Sequence edits to a minibinder against a multi-ubiquitin domain-containing protein

The target was a multi-ubiquitin domain-containing protein from Pseudomonadota.

Target sequence: MGDKQNGHQETYFFFVGGKKYETDQPVLTGLQIKARVADWDSSHDLVLEGRGNDPDRLIGDDERVPLDKDKGPLRFSSAPKASFG

Starting binder sequence: PRLSDEQTRILNYLFFKAETQGYPAARRSFRKYMRQARKEGLSPAILRALRREFARLMRILEAARAAQ

Structure prediction before any mutation:
């Protein structure tokens, strides 16, 4: 019964800082996305880059982010929590 | 009026975006953010504070680059 699921699996993609990542999970939290990035800097925010008219927005560690998007893979960036000056 | 922590962090991100991708990219992102903020019904005072702070951060970046 369970062996058939291993033979058919969806792969989801996303980008962080231009680097491509893959997962078999259709939804990840902000913390899980950060965990995929080697040496993630805890002083940085995870930002989902907006498409078209959508604004860029911060992704909280507990925020669930669906990766199965019709418009292609999501793009994230890493940005310092404090900058300027 | 006092900006929220989230609003401040978005503005810091836009400063970083201007620094790494240029002012036009940051301005486009800021305009999209402001359009959404207006749709969500943020007060005129908050909207003015957001514009003022974005302008201040861009002037800081410009001054820093002129000193290089």
């Amino acid at each position: 019964m369970g062996d058939k699921q291993n033979g058919h699996q969806e792969t989801y993609f996303f980008f962080v800082g231009g680097k491509k990542y893959e997962t078999d999970q259709p939804v990840l939290t902000g913390l899980q996305i950060k965990a995929r990035v080697a040496d993630w800097d805890s002083s940085h925010d995870l930002v989902l880059e907006g498409r078209g008219n959508d604004p860029d927005r911060l992704i909280g560690d507990d925020e669930r982010v669906p990766l199965d998007k019709d418009k292609g893979p999501l793009r994230f960036s890493s940005a310092p929590k404090a900058s300027f000056g | 009026p006092r900006l929220s922590d989230e609003q401040t962090r978005i503005l810091n991100y836009l400063f970083f975006k201007a620094e790494t991708q240029g002012y036009p990219a940051a301005r486009r992102s800021f305009r999209k953010y402001m359009r959404q903020a207006r749709k969500e019904g943020l007060s005129p005072a908050i909207l003015r504070a957001l514009r003022r702070e974005f302008a201040r951060l861009m002037r800081i970046l410009e001054a820093a680059r002129a000193a290089q």

Every structure and every conclusion about binding below came from computational prediction, not from measurement.

Mutant 1. Introduced into the starting design, glutamine in place of Asn12 produced a predicted loss in binding. Asn12, on the binder's first helix, had hydrogen-bonded to the backbone of target Lys81, and its own backbone to target Ser83. Gln12 lost those bonds and lay against target Ala82 and Phe84. Glutamine carries the same amide on a longer arm, which probably put it out of register with this loop. The starting design remained the parent.

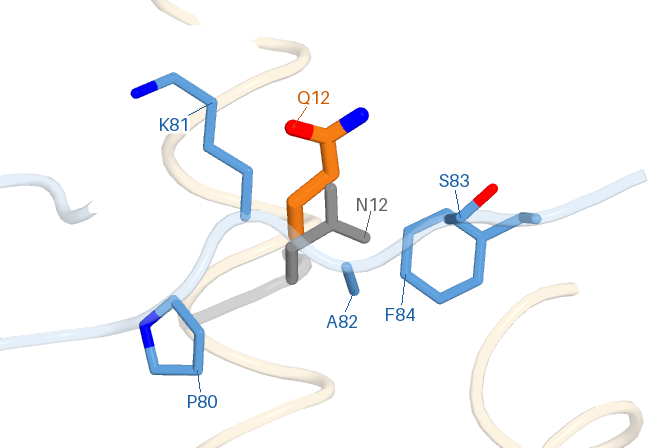
Glutamine (orange) in place of Asn12 (gray), with target residues Pro80 to Phe84 in blue. These views use one predicted model apiece and draw its polar contacts as dashes; the text follows the consensus of the predictions, so the two can differ.

Mutant 2. For leucine in place of Phe16 together with aspartate in place of Gln36, the model expected binding to fall. Phe16, on the first helix, had covered target Ala79 and Pro80, whereas leucine reached only Ala79. Asp36, on the second helix, kept the contact with target Pro55, but brought a negative charge toward a loop containing target Asp54 and Asp56. Binder Tyr13 also lost its hydrogen bond to Asp56. Either edit could have been responsible, and neither was kept.

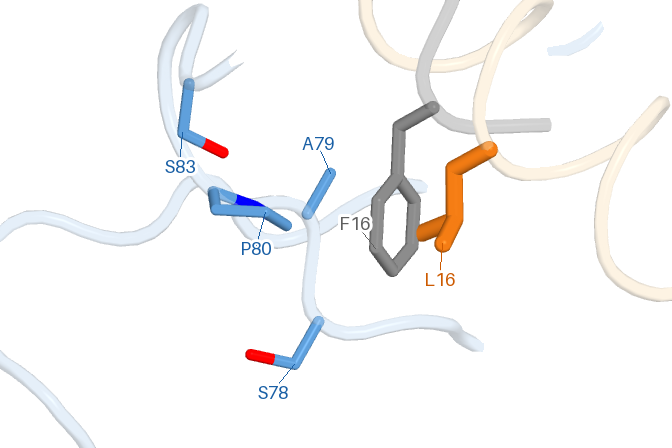
Leucine in place of Phe16, with target Ser78, Ala79, Pro80 and Ser83.

Mutant 3. When phenylalanine was put in place of Ile10, binding was predicted to improve. Ile10, on the first helix, had rested against target Leu58. The phenyl ring lay against target Asp56 instead, and binder Tyr13 took up contact with Leu58. The broader side chain seemed to cover this stretch of loop more fully, enough to outweigh the loss of hydrogen bonds from binder Asn12 and Lys32 to the backbone of target Lys81 and Asp54, respectively. This mutant became the parent.

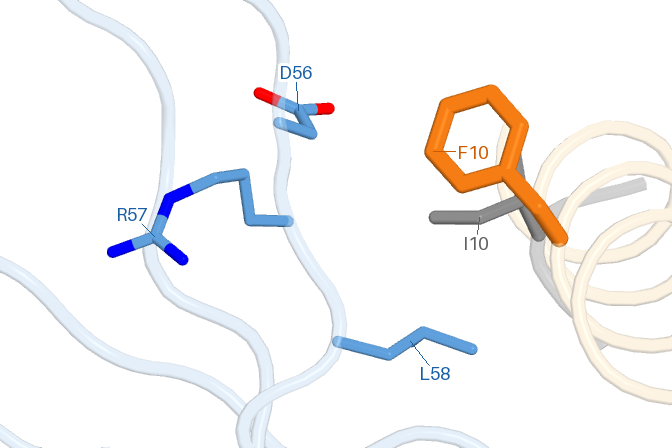
Phenylalanine in place of Ile10, with target Asp56, Arg57 and Leu58.

Mutant 4. Asparagine in place of Phe10, combined with isoleucine in place of Tyr33, was flagged for a possible large loss of affinity. Asn10 exchanged the ring's contact with target Asp56 for a hydrogen bond to the backbone of target Leu58. On the second helix, Ile33 settled against target Pro55, which tyrosine had only grazed. Binder Asn12 and Arg56 gained contacts with target Ala82 and Phe84 between them, but binder Tyr13 lost its hydrogen bond to Asp56. The new contacts apparently could not make up for weaker engagement of Asp56, although the two edits were not separated. Both were discarded.

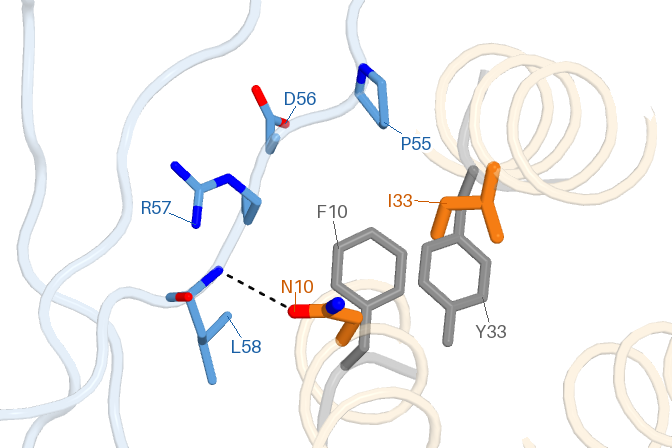
Asparagine in place of Phe10 and isoleucine in place of Tyr33, with target Pro55 to Leu58.

Mutant 5. With histidine in place of Phe16, the binder was predicted to hold the target less avidly. Histidine lay against target Ala79 and Pro80 just as phenylalanine had, while binder Tyr13 lost contact with target Leu58. A smaller, more polar ring may have gained less from this nonpolar patch, though the contacts offered only a partial explanation. The parent was unchanged.

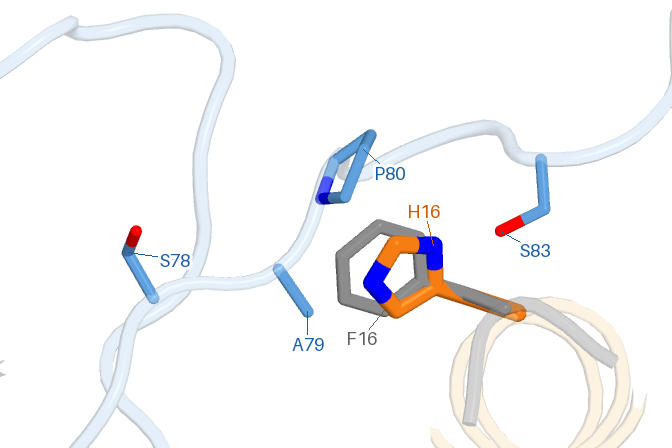
Histidine in place of Phe16, with target Ser78, Ala79 and Pro80, and Ser83.

Mutant 6. Introduced into the parent, methionine in place of Arg9 produced a large predicted loss in binding. This first-helix arginine had formed a salt bridge with target Asp45 in the starting design, but in the parent it only brushed target Asp45, Leu58 and Ala82. Methionine made firmer contact with Leu58. The size of the loss was therefore not evident from the contacts, but a positive charge near Asp45 may have mattered even without a steady salt bridge. Arg9 was retained.

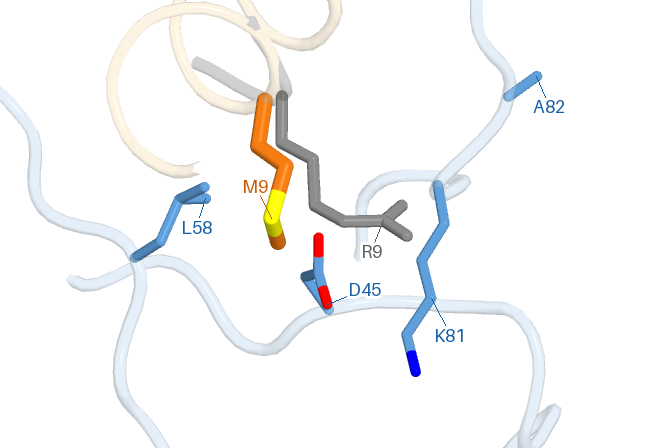
Methionine in place of Arg9, with target Asp45, Leu58, Lys81 and Ala82.

Mutant 7. For glutamate in place of Tyr23, the model expected binding to hold about level. Neither side chain made lasting contact with the target from this position on the second helix, which presumably explained why an aromatic ring could be exchanged for a charge with so little effect. The edit was not carried forward.

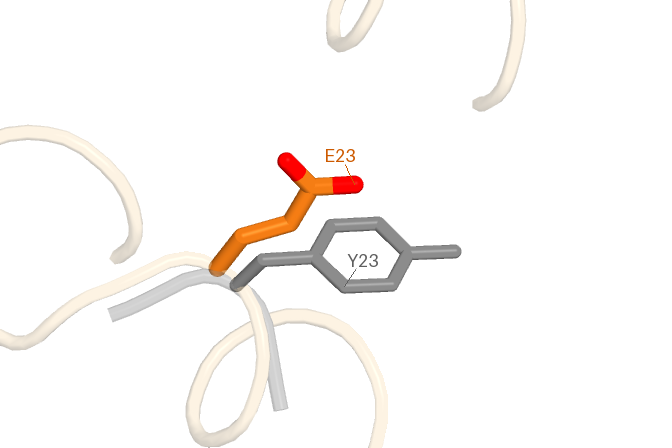
Glutamate in place of Tyr23, with no target residue near enough to be drawn.

Mutant 8. When lysine was put in place of Phe10, binding was predicted to weaken greatly. The ring had lain against target Asp56, whereas lysine made only glancing contact with that residue and with target Ser83 and Phe84. Binder Tyr13 left target Leu58, and binder Gln21 gained a hydrogen bond to target Glu49, suggesting a shifted pose. Despite its complementary charge, lysine formed no salt bridge with Asp56. As with asparagine, a polar side chain seemed a poor substitute for a broad nonpolar surface here. Phe10 was retained.

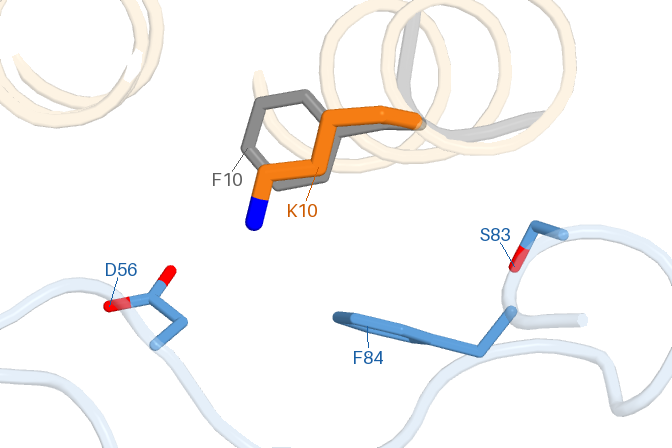
Lysine in place of Phe10, with the parent laid onto the mutant's pose and target Asp56, Ser83 and Phe84 drawn.

Mutant 9. Lysine in place of Phe10, this time with alanine in place of Lys17, was flagged for a possible large loss of affinity. In the parent, Phe10 had rested on target Asp56 and Lys17, also on the first helix, had formed a salt bridge with it. The mutant could not be placed reliably on the target, so its contacts were unknown. Removing both partners of Asp56 plausibly unsettled the interface, but Lys10 alone had already been very costly, and the share due to Ala17 was unclear. Neither edit was kept.

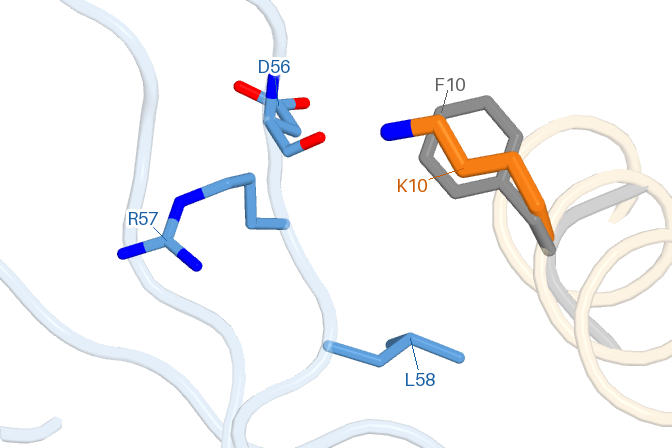
Lysine in place of Phe10, with the mutant laid onto the parent's pose and target Asp56, Arg57 and Leu58 drawn.

Mutant 10. With leucine in place of Tyr13, the binder was predicted to hold the target far less avidly. From the first helix, Tyr13 had spanned target Val47, Asp56, Leu58 and Ala79 and hydrogen-bonded to Asp56. Leucine kept only Val47, and a new contact between binder Asn12 and target Phe84 did not compensate. The site appeared to call for tyrosine's combination of a ring, to bridge strand and loop residues, and a hydroxyl, to bond with the carboxylate. The parent stood.

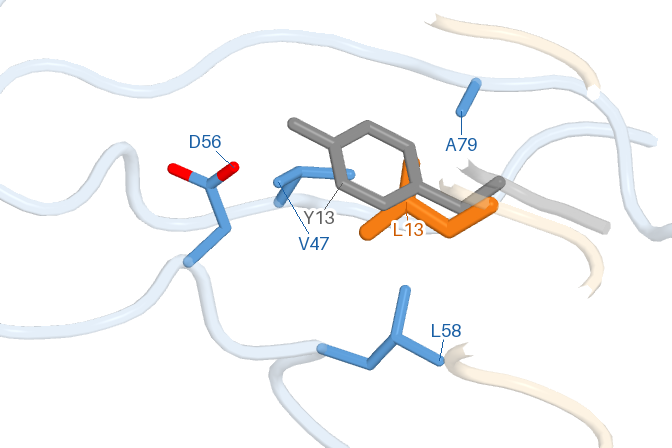
Leucine in place of Tyr13, with target Val47, Asp56, Leu58 and Ala79.

Mutant 11. Introduced into the parent, histidine in place of Phe16 together with alanine in place of Ser29 produced a predicted gain in binding. His16 preserved the contacts with target Ala79 and Pro80. Ser29, on the second helix, had hydrogen-bonded to target Asp56, which alanine only skimmed. Binder Tyr13 lost contact with target Leu58, but binder Asn12 and Lys32 recovered their hydrogen bonds to the backbone of target Lys81 and Asp54. Because His16 alone had been unfavorable in the same parent, the gain pointed to Ala29, at least in the presence of His16. Alanine favors helix formation and may have let the second helix seat better, while Asp56 still had binder Tyr13 and Lys17 as polar partners. This mutant became the parent, carrying Phe10, His16 and Ala29.

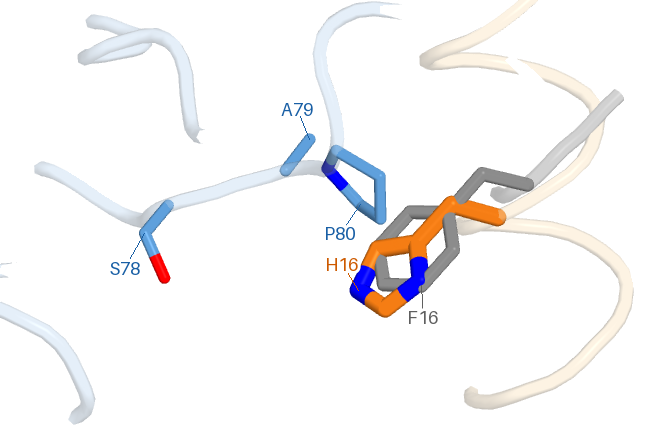
Histidine in place of Phe16, with target Ser78, Ala79 and Pro80.

Mutant 12. For tyrosine in place of Asn12, the model expected binding to fall. The hydrogen bond to the backbone of target Lys81 gave way to ring contacts with target Ala82, Ser83 and Phe84, and binder Tyr13 regained target Leu58. As with glutamine, a longer side chain touched the loop further along without improving the prediction, suggesting that the short amide suited it better. Asn12 was retained.

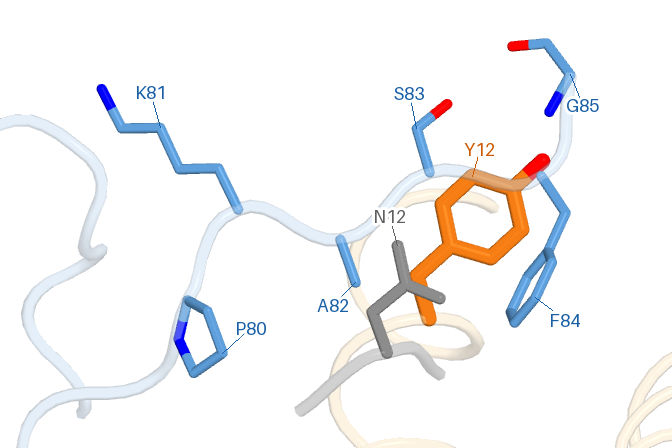
Tyrosine in place of Asn12, with target Pro80 to Gly85.

Mutant 13. When isoleucine was put in place of His16 and serine in place of Arg35, binding was predicted to weaken. Ile16 kept target Pro80 but exchanged Ala79 for Ala82, and binder Asn12 lost its hydrogen bond to target Lys81. Arg35, on the second helix, had only grazed target Asn53, and serine made no lasting contact. Like leucine, isoleucine failed to cover Ala79 and Pro80 together, which may have favored a flat ring at position 16, although an effect of the lost arginine could not be excluded. Both edits were discarded.

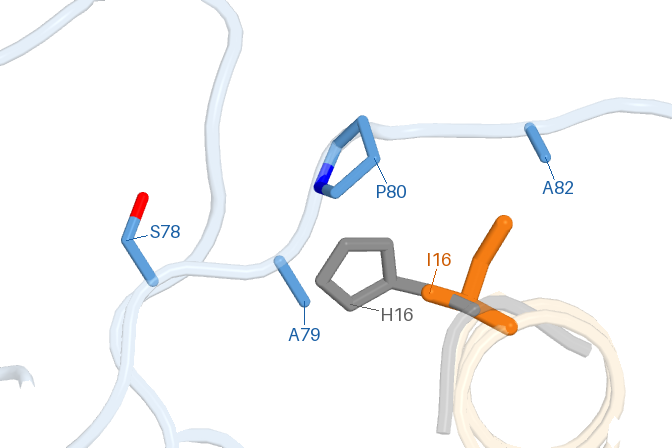
Isoleucine in place of His16, with target Ser78, Ala79, Pro80 and Ala82.

Mutant 14. Arginine in place of Phe15, combined with phenylalanine in place of Tyr33, was flagged for a possible loss of affinity. Phe15, on the first helix, had touched target Ser83 and Phe84 in the starting design, but neither it nor arginine held a steady contact in this background. Phe33 brushed target Pro55 as lightly as tyrosine had. Binder Asn12 again lost its hydrogen bond to target Lys81, but the edited residues' own contacts did not explain the result. The parent was unchanged.

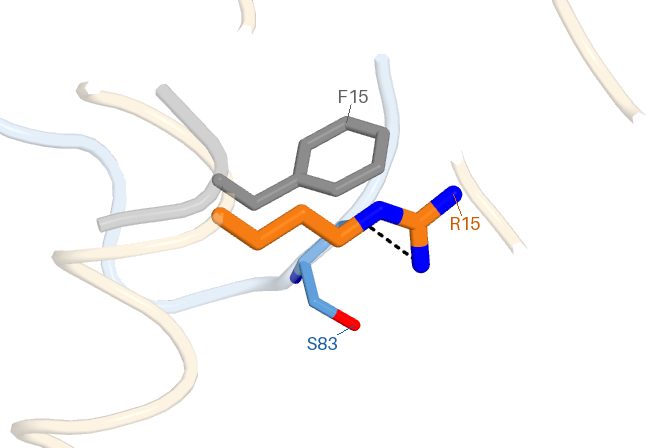
Arginine in place of Phe15, with target Ser83.

Mutant 15. With glutamate in place of Tyr13 and glutamine in place of Lys32, the binder was predicted to hold the target far less avidly, and no dependable binding arrangement emerged. Tyr13 had covered target Val47, Asp56 and Ala79 and hydrogen-bonded to Asp56. Lys32, on the second helix, had lain along target Asn53, Asp54 and Pro55, bonding to the backbone of Gly52 and Asp54. Glutamate probably introduced repulsion with Asp56 as well as removing the ring, while glutamine withdrew a positive charge from the acidic loop. Their contributions were not separated, and neither was kept.

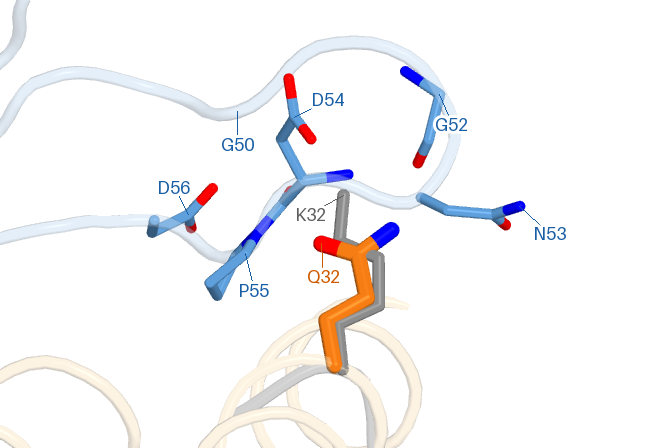
Glutamine in place of Lys32, with the mutant laid onto the parent's pose and target Gly50 and Gly52 to Asp56 drawn.

Mutant 16. Introduced into the parent, tyrosine in place of Arg9 together with isoleucine in place of Ala29 produced a large predicted loss in binding. Arg9 had formed a salt bridge with target Asp45 in this parent, and Ala29 had lightly touched target Asp56. The mutant's position on the target was too uncertain to assign contacts. Loss of the positive charge was consistent with the methionine result, but a branched side chain might also have crowded Asp56. Both edits were discarded.

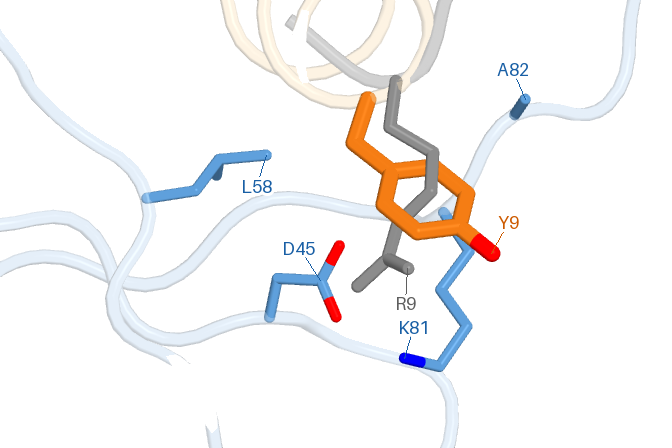
Tyrosine in place of Arg9, with target Asp45, Leu58, Lys81 and Ala82.

The best design overall was mutant 11, with phenylalanine in place of Ile10, histidine in place of Phe16 and alanine in place of Ser29. It was predicted to bind far better than the starting design, and its interface was modelled with confidence.

Final binder sequence: PRLSDEQTRFLNYLFHKAETQGYPAARRAFRKYMRQARKEGLSPAILRALRREFARLMRILEAARAAQ

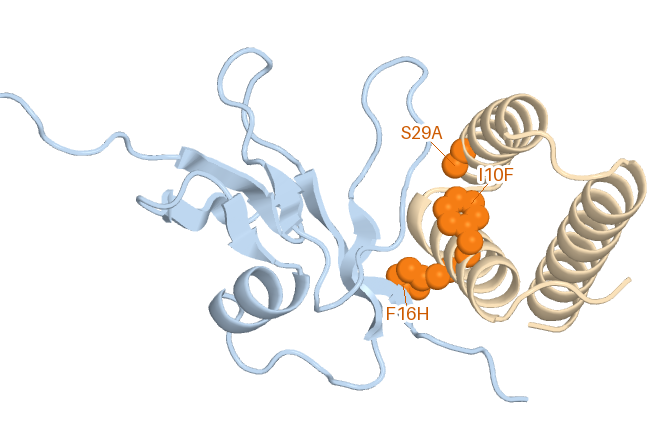
The final complex, with the target in pale blue, the binder in pale orange and the side chains that differ from the start as orange spheres.

Taken together, the predictions favored a binder organized around target Asp56 and the nonpolar surface beside it. On the first helix, they favored tyrosine at position 13, to cover target Val47 and Ala79 and hydrogen-bond to Asp56, and phenylalanine at position 10, against target Asp56 and Leu58. They also favored arginine at position 9 for target Asp45, a short amide at position 12 for the backbone of target Lys81, and a flat ring at position 16 over target Ala79 and Pro80, with histidine succeeding only alongside Ala29. On the second helix, a small alanine was preferred at position 29 in that pairing. The best design also kept Lys17 salt-bridged to Asp56, Lys32 along the target loop from Gly52 to Pro55, and Gln36 against Pro55, though none of these was varied alone. The predictions argued against polar replacements at position 10, loss of the ring at position 13, uncharged residues at position 9, longer side chains at position 12 and, less certainly, aliphatic ones at position 16.